Biochemist: The target is a rubrerythrin family protein from Bacillaceae, possibly a single domain of it, and the binder is a 71-residue minibinder.

Target sequence: MYNQPNRFLAMLKVAIENEWNANDFYKRLGEDTSNRMFKDYIKHAEDDELEHYKMFQRLHYQLTGQYHRFKPEKVMYQSFEDGVKKAQKDEFEAAEMYREMLFMLPNQMAYQPLFIAMTDEMEHATRFGTILGRLK

Starting binder: DRERRLLRFLREHPALAKRLAETAYEVGRRHGVTSPDELEAFLKRILPPYPAFVRRFIERFRPFLERRFRQ

The two are predicted to dock like this:
Amino acid sequence: MYNQPNRFLAMLKVAIENEWNANDFYKRLGEDTSNRMFKDYIKHAEDDELEHYKMFQRLHYQLTGQYHRFKPEKVMYQSFEDGVKKAQKDEFEAAEMYREMLFMLPNQMAYQPLFIAMTDEMEHATRFGTILGRLK
Amino acid sequence: DRERRLLRFLREHPALAKRLAETAYEVGRRHGVTSPDELEAFLKRILPPYPAFVRRFIERFRPFLERRFRQ
Repeated sequence: MYNQPNRFLAMLKVAIENEWNANDFYKRLGEDTSNRMFKDYIKHAEDDELEHYKMFQRLHYQLTGQYHRFKPEKVMYQSFEDGVKKAQKDEFEAAEMYREMLFMLPNQMAYQPLFIAMTDEMEHATRFGTILGRLK
Repeated sequence: DRERRLLRFLREHPALAKRLAETAYEVGRRHGVTSPDELEAFLKRILPPYPAFVRRFIERFRPFLERRFRQ
């Protein structure tokens, strides 16, 4: 159960970075549509990504005594539809990464934040899929 | 209000809920869980704020989980 602490920590750092970058991405993506349902779906994901970022930084601090410092990256996309396709792909990949992390937890405290994030990302991916269906 | 959100997820996203049940089974197996009742107890330990969700989740997927633990 607690047998890969270096690998878990490396994945947690990636998760922290991805959650922060996704929060910024969704903020911009939500401004790139006038459709109210799309804005609401994207805003919901935006807010969740910030919550995930905070939970994962707290977990990182609990494990290492420090917050993870990194250089944010700006996620780029070519059009609203392109952005939603990227968002959906990213959400499914995140859900799978968090599932893998559930198999290598360093302690009991990590279960809840990863479970929450995994289920949220699955829901986000479905909602982005709904947006794509409405664009066709 | 996170528990209500999880209960809505279970109701509104049946394919994803099933995938979550598959994941819960795999996590439980790796911790020595051998039955749906043991899985319920395990999930209540690792998700303490969400006992109503865990109960409904196990009820919903009990036939699936019984089959998987028998394999």

What is the site like?

Structural biologist: It is a helical surface. The target offers a largely hydrophobic patch at Phe103, Tyr111, Phe115 and Ile116, with polar and charged residues such as Arg99, Gln108, Gln112 and Asp120 around it. All structures and outcomes here are computed predictions, with no laboratory measurement behind them. Each step compares one binder mutation with the parent sequence, the best design so far.

Biochemist: What does Ile46Arg do, in the binder's third helix?

Structural biologist: Predicted binding is greatly improved, and this becomes the parent sequence. Isoleucine lies against the target's Tyr111; arginine keeps that contact and also reaches Gln108. A polar tip may suit this edge of the patch better. Contacts shift along the binder's first helix too, so the gain may not be purely local.

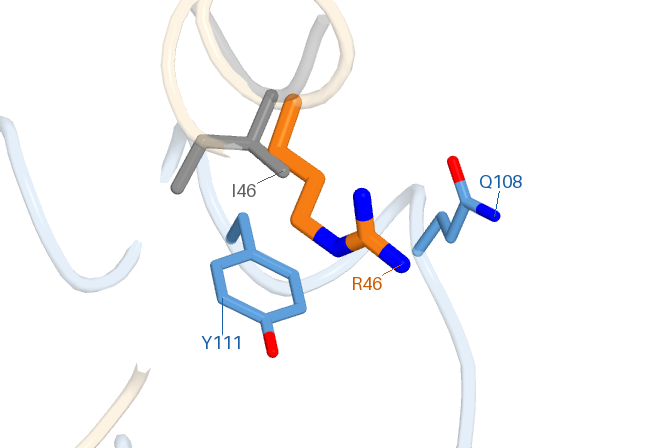
Ile46Arg beside target Gln108 and Tyr111, with the old side chain gray, the new one orange and target residues blue. The close-ups each come from a single predicted structure, whose polar contacts are dashed; the text follows the consensus of the predictions, so the two can differ.

Biochemist: And Leu6Met, in the first helix?

Structural biologist: It is predicted to be very harmful. Leucine rests on the target's Phe115 and Thr119, whereas the methionine variant has no reliable binding pose. Both are hydrophobic, so leucine's branched shape may matter.

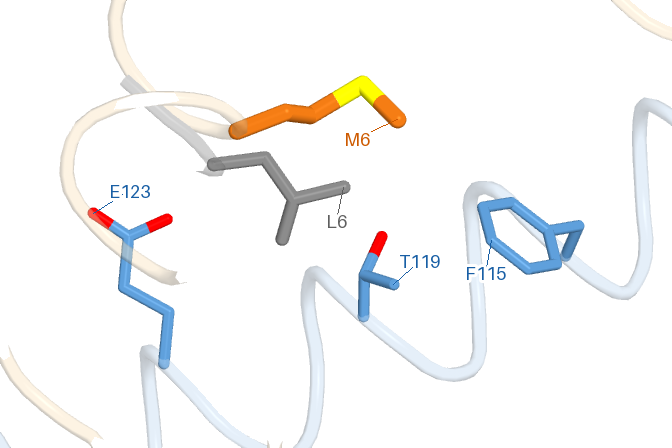
Leu6Met with target Phe115, Thr119 and Glu123.

Biochemist: What about Leu6Gln?

Structural biologist: Predicted binding is sharply reduced, and again the placement is uncertain. Glutamine also lacks leucine's branching, and would put a polar amide against the ring of target Phe115. Leu6 stays.

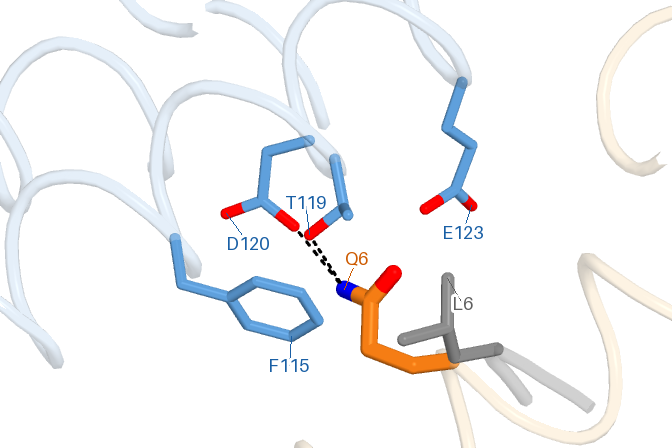
Leu6Gln with target Phe115, Thr119, Asp120 and Glu123.

Biochemist: How does Thr23Ile fare, in the second helix?

Structural biologist: The mutation is predicted to be strongly harmful. Threonine hydrogen-bonds to the target's Arg99 and sits against Phe103. Isoleucine gives no dependable model of the complex, plausibly because it adds bulk and removes the hydroxyl.

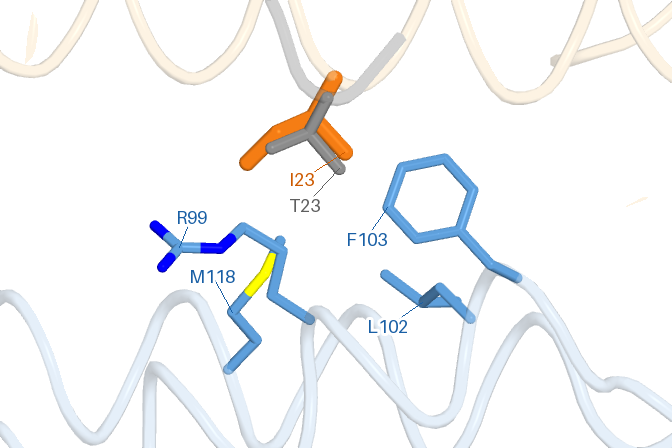
Thr23Ile among target Arg99, Leu102, Phe103 and Met118.

Biochemist: And Thr23Glu?

Structural biologist: Here too predicted binding is much reduced, with no trustworthy pose. Glutamate could in principle pair with target Arg99, but it is longer and would bring a charge close to Phe103. Both results suggest a spot suited to a small, neutral, polar residue, and Thr23 remains.

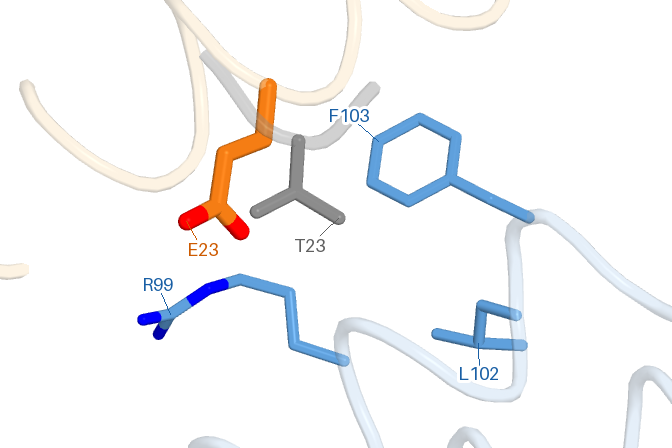
Thr23Glu near target Arg99, Leu102 and Phe103.

Biochemist: What comes of Ala24Gln, next door?

Structural biologist: It is predicted to be helpful and joins the parent sequence. Alanine makes no consistent contact, while glutamine hydrogen-bonds to the target's Tyr111 and lies against Phe115, apparently filling unused space. The binder's His31 gives up its own bond to Tyr111, but its Leu20, Thr23 and Val27 each gain a contact.

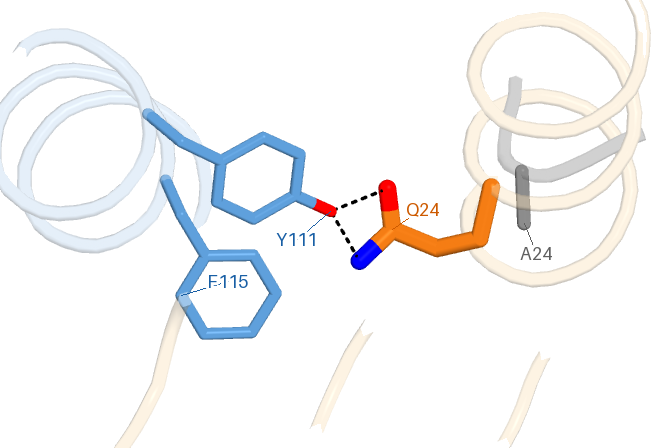
Ala24Gln with target Tyr111 and Phe115.

Biochemist: What does Arg45Tyr do, in the third helix?

Structural biologist: Predicted binding is essentially unchanged, so Arg45 stays. Arginine only grazes the target's Gln108, and tyrosine both rests on it and hydrogen-bonds to it. An extra bond at the rim may add little because water competes for the same groups.

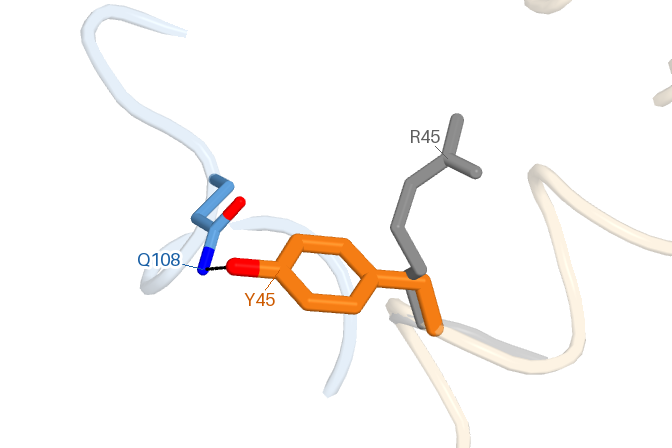
Arg45Tyr beside target Gln108.

Biochemist: And Leu47Phe, in the loop that follows?

Structural biologist: That is predicted to be severely harmful. Leucine nestles among the target's Tyr111, Gln112 and Phe115, and the phenylalanine variant cannot be placed with confidence. A broad, rigid ring probably fits this space poorly, so leucine is kept.

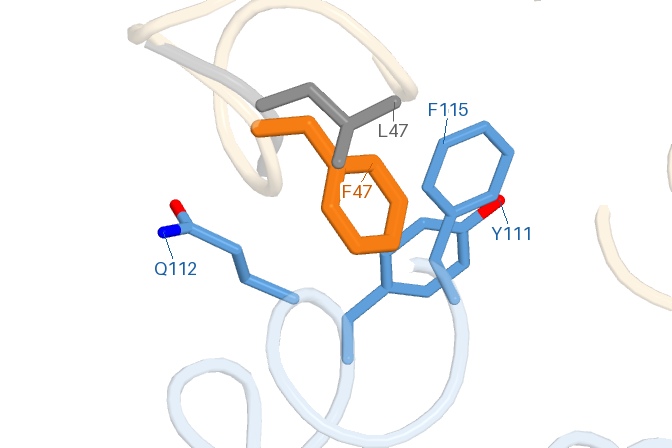
Leu47Phe laid onto the earlier design's pose, with target Tyr111, Gln112 and Phe115.

Biochemist: How about Arg2Met, at the start of the first helix?

Structural biologist: It is predicted to be harmless, though without a gain to carry forward. Methionine keeps arginine's contact with target Ile116 but loses the salt bridge to Asp120, and neighbouring contacts rearrange. That ion pair seems dispensable.

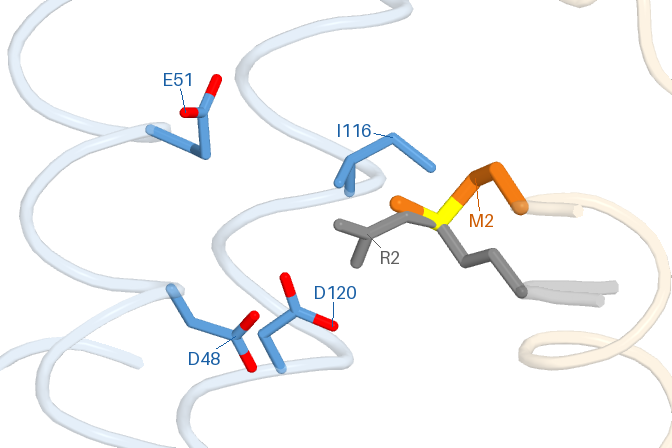
Arg2Met with target Asp48, Glu51, Ile116 and Asp120.

Biochemist: What follows from Phe53Ile, in the fourth helix?

Structural biologist: Predicted binding is about unchanged, and Phe53 remains. Its ring lies against the target's Phe115, which the smaller isoleucine hardly reaches. This particular aromatic contact appears to contribute little.

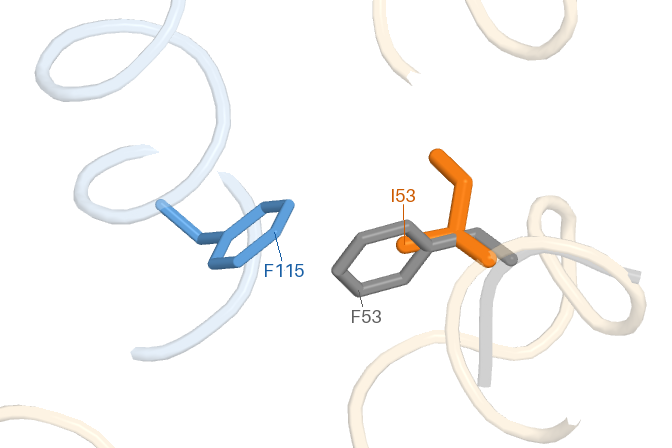
Phe53Ile near target Phe115.

Biochemist: And Tyr50Gly, in the loop?

Structural biologist: This mutation is predicted to be harmful and is dropped. Tyrosine covers the target's Phe115 and Ile116, while glycine makes no lasting contact. The binder's Leu47 and Pro49 also lose touch with target Gln112, so the ring may both bury hydrophobic surface and position the loop.

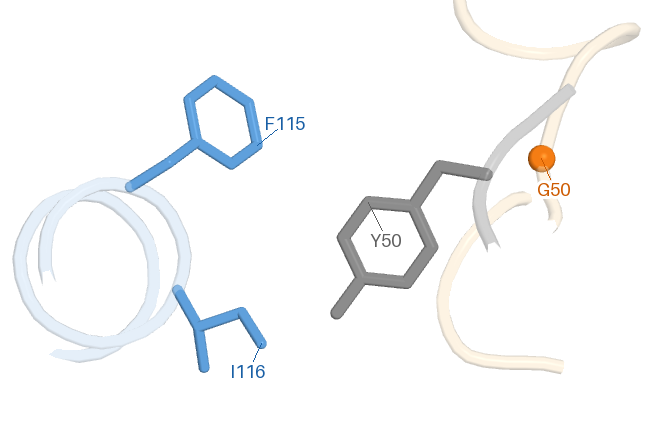
Tyr50Gly with target Phe115 and Ile116.

Biochemist: What about Pro49Gly?

Structural biologist: Predicted binding is improved, and the parent sequence takes it on. Proline simply leans on the target's Gln112, whereas glycine hydrogen-bonds to it through the backbone. Removing the proline ring frees an amide hydrogen and loosens the chain, either of which could help the loop settle.

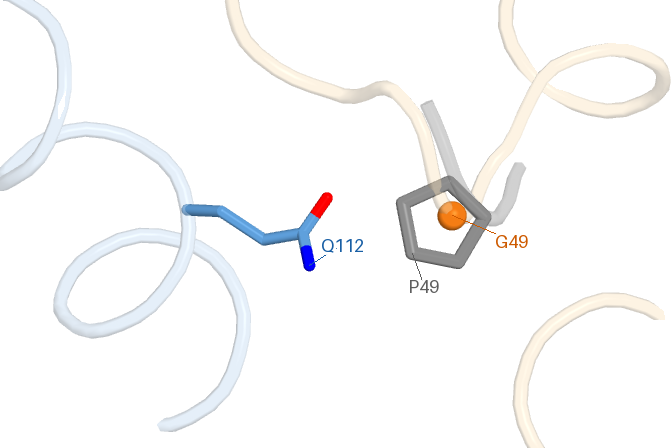
Pro49Gly beside target Gln112.

Biochemist: How does Leu47His turn out?

Structural biologist: It is predicted to be harmful, so Leu47 stays. Histidine still touches the target's Tyr111 and Phe115 and adds a hydrogen bond to Tyr111. However, binder positions 47, 49 and 50 all lose contact with target Gln112. As with phenylalanine, a flat ring seems a poor substitute for leucine.

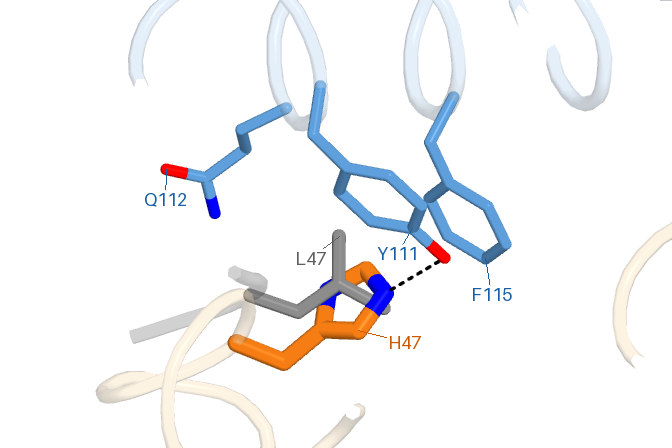
Leu47His among target Tyr111, Gln112 and Phe115.

Biochemist: And Arg46Asn?

Structural biologist: Predicted binding is more or less unchanged, and arginine is retained. In the parent sequence it now hydrogen-bonds to target Gln108; asparagine loses that bond but still lies against Gln108 and Tyr111. So neither the charge nor the bond looks essential. What both share, unlike isoleucine, is polarity and contact with Gln108.

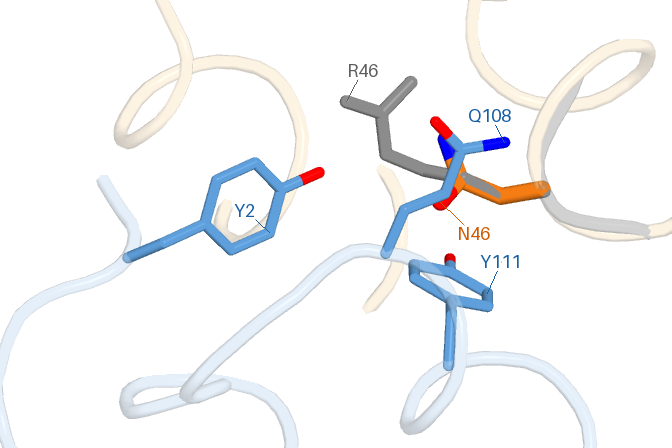
Arg46Asn with target Tyr2, Gln108 and Tyr111.

Biochemist: What does Leu6Phe do?

Structural biologist: Predicted binding is greatly reduced, and the mutation is discarded. Phenylalanine touches the same target residues as leucine, Phe115 and Thr119, and only the contact between binder Arg2 and target Ile116 disappears. The contacts don't explain so large a drop, though all three replacements point to a need for leucine's shape.

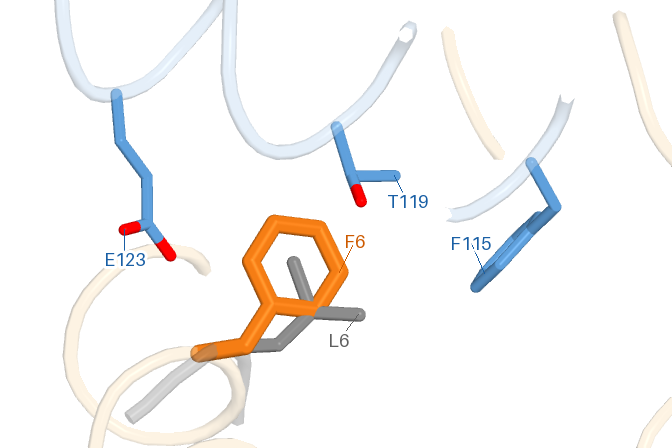
Leu6Phe with target Phe115, Thr119 and Glu123.

Biochemist: What about Tyr50Trp?

Structural biologist: The swap is predicted to be harmless but no better, so Tyr50 stays. Tryptophan still covers the target's Phe115 and Ile116, which seems to be this position's main job. It loses contact with target Gln112, and the binder's Gly49 loses its backbone bond, so that bond may not be the whole reason glycine helps.

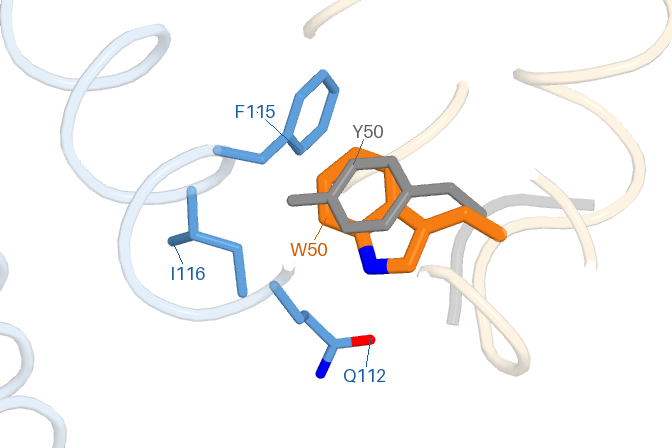
Tyr50Trp with target Gln112, Phe115 and Ile116.

Biochemist: And Leu43Arg, in the third helix?

Structural biologist: It is predicted to be harmful and is not kept. Leucine sits against the target's Tyr111, while arginine only brushes Tyr111 and Phe115. The binder's Gly49 and Tyr50 lose contacts as well. A charge probably suits this hydrophobic spot badly and unsettles the nearby loop.

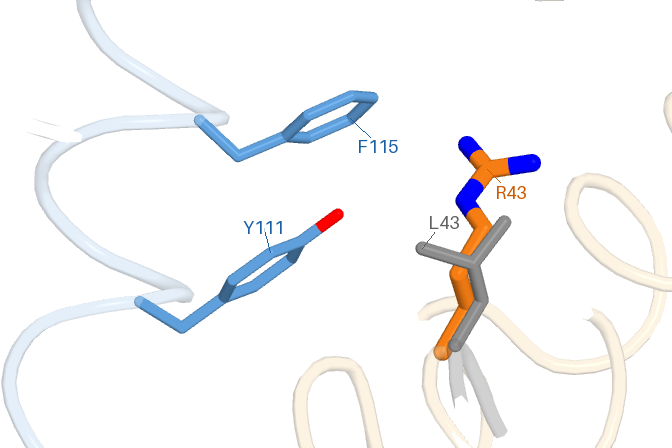
Leu43Arg near target Tyr111 and Phe115.

Biochemist: Which design is best overall?

Structural biologist: The one carrying Ile46Arg, Ala24Gln and Pro49Gly. Its predicted binding is greatly improved over the start, and its interface is modelled with confidence.

Final binder: DRERRLLRFLREHPALAKRLAETQYEVGRRHGVTSPDELEAFLKRRLPGYPAFVRRFIERFRPFLERRFRQ

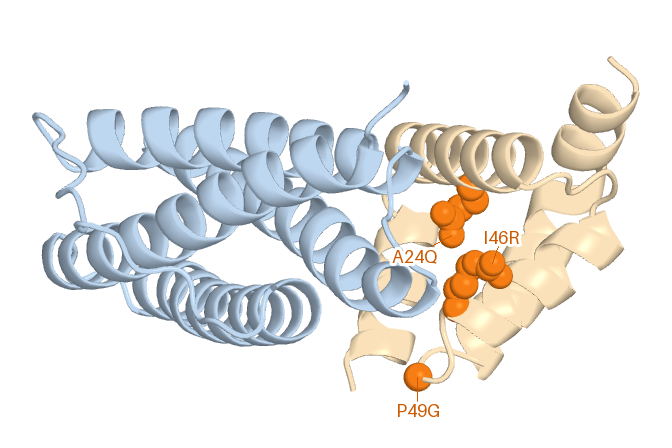
The whole final complex, with the target pale blue, the binder pale orange and the side chains that differ from the start as orange spheres.

Biochemist: So what does this target want from a binder?

Structural biologist: The predictions favor close hydrophobic packing around the target's Tyr111, Phe115 and Ile116, supplied by leucines at binder positions 6, 43 and 47 and a large aromatic residue at 50. They also favor well-placed polar groups: threonine at 23 for target Arg99, glutamine at 24 for Tyr111, arginine or asparagine at 46 beside Gln108, and a glycine backbone at 49 beside Gln112. Binder positions 2, 45 and 53 each tolerate the one substitution tried.

The predictions argue against reshaping Leu6, even with another hydrophobic residue, and against rings at 47, larger residues at 23, a positive charge at 43 or stripping the side chain from 50. An added hydrogen bond is not enough by itself, and the fit around the aromatic patch appears to matter more.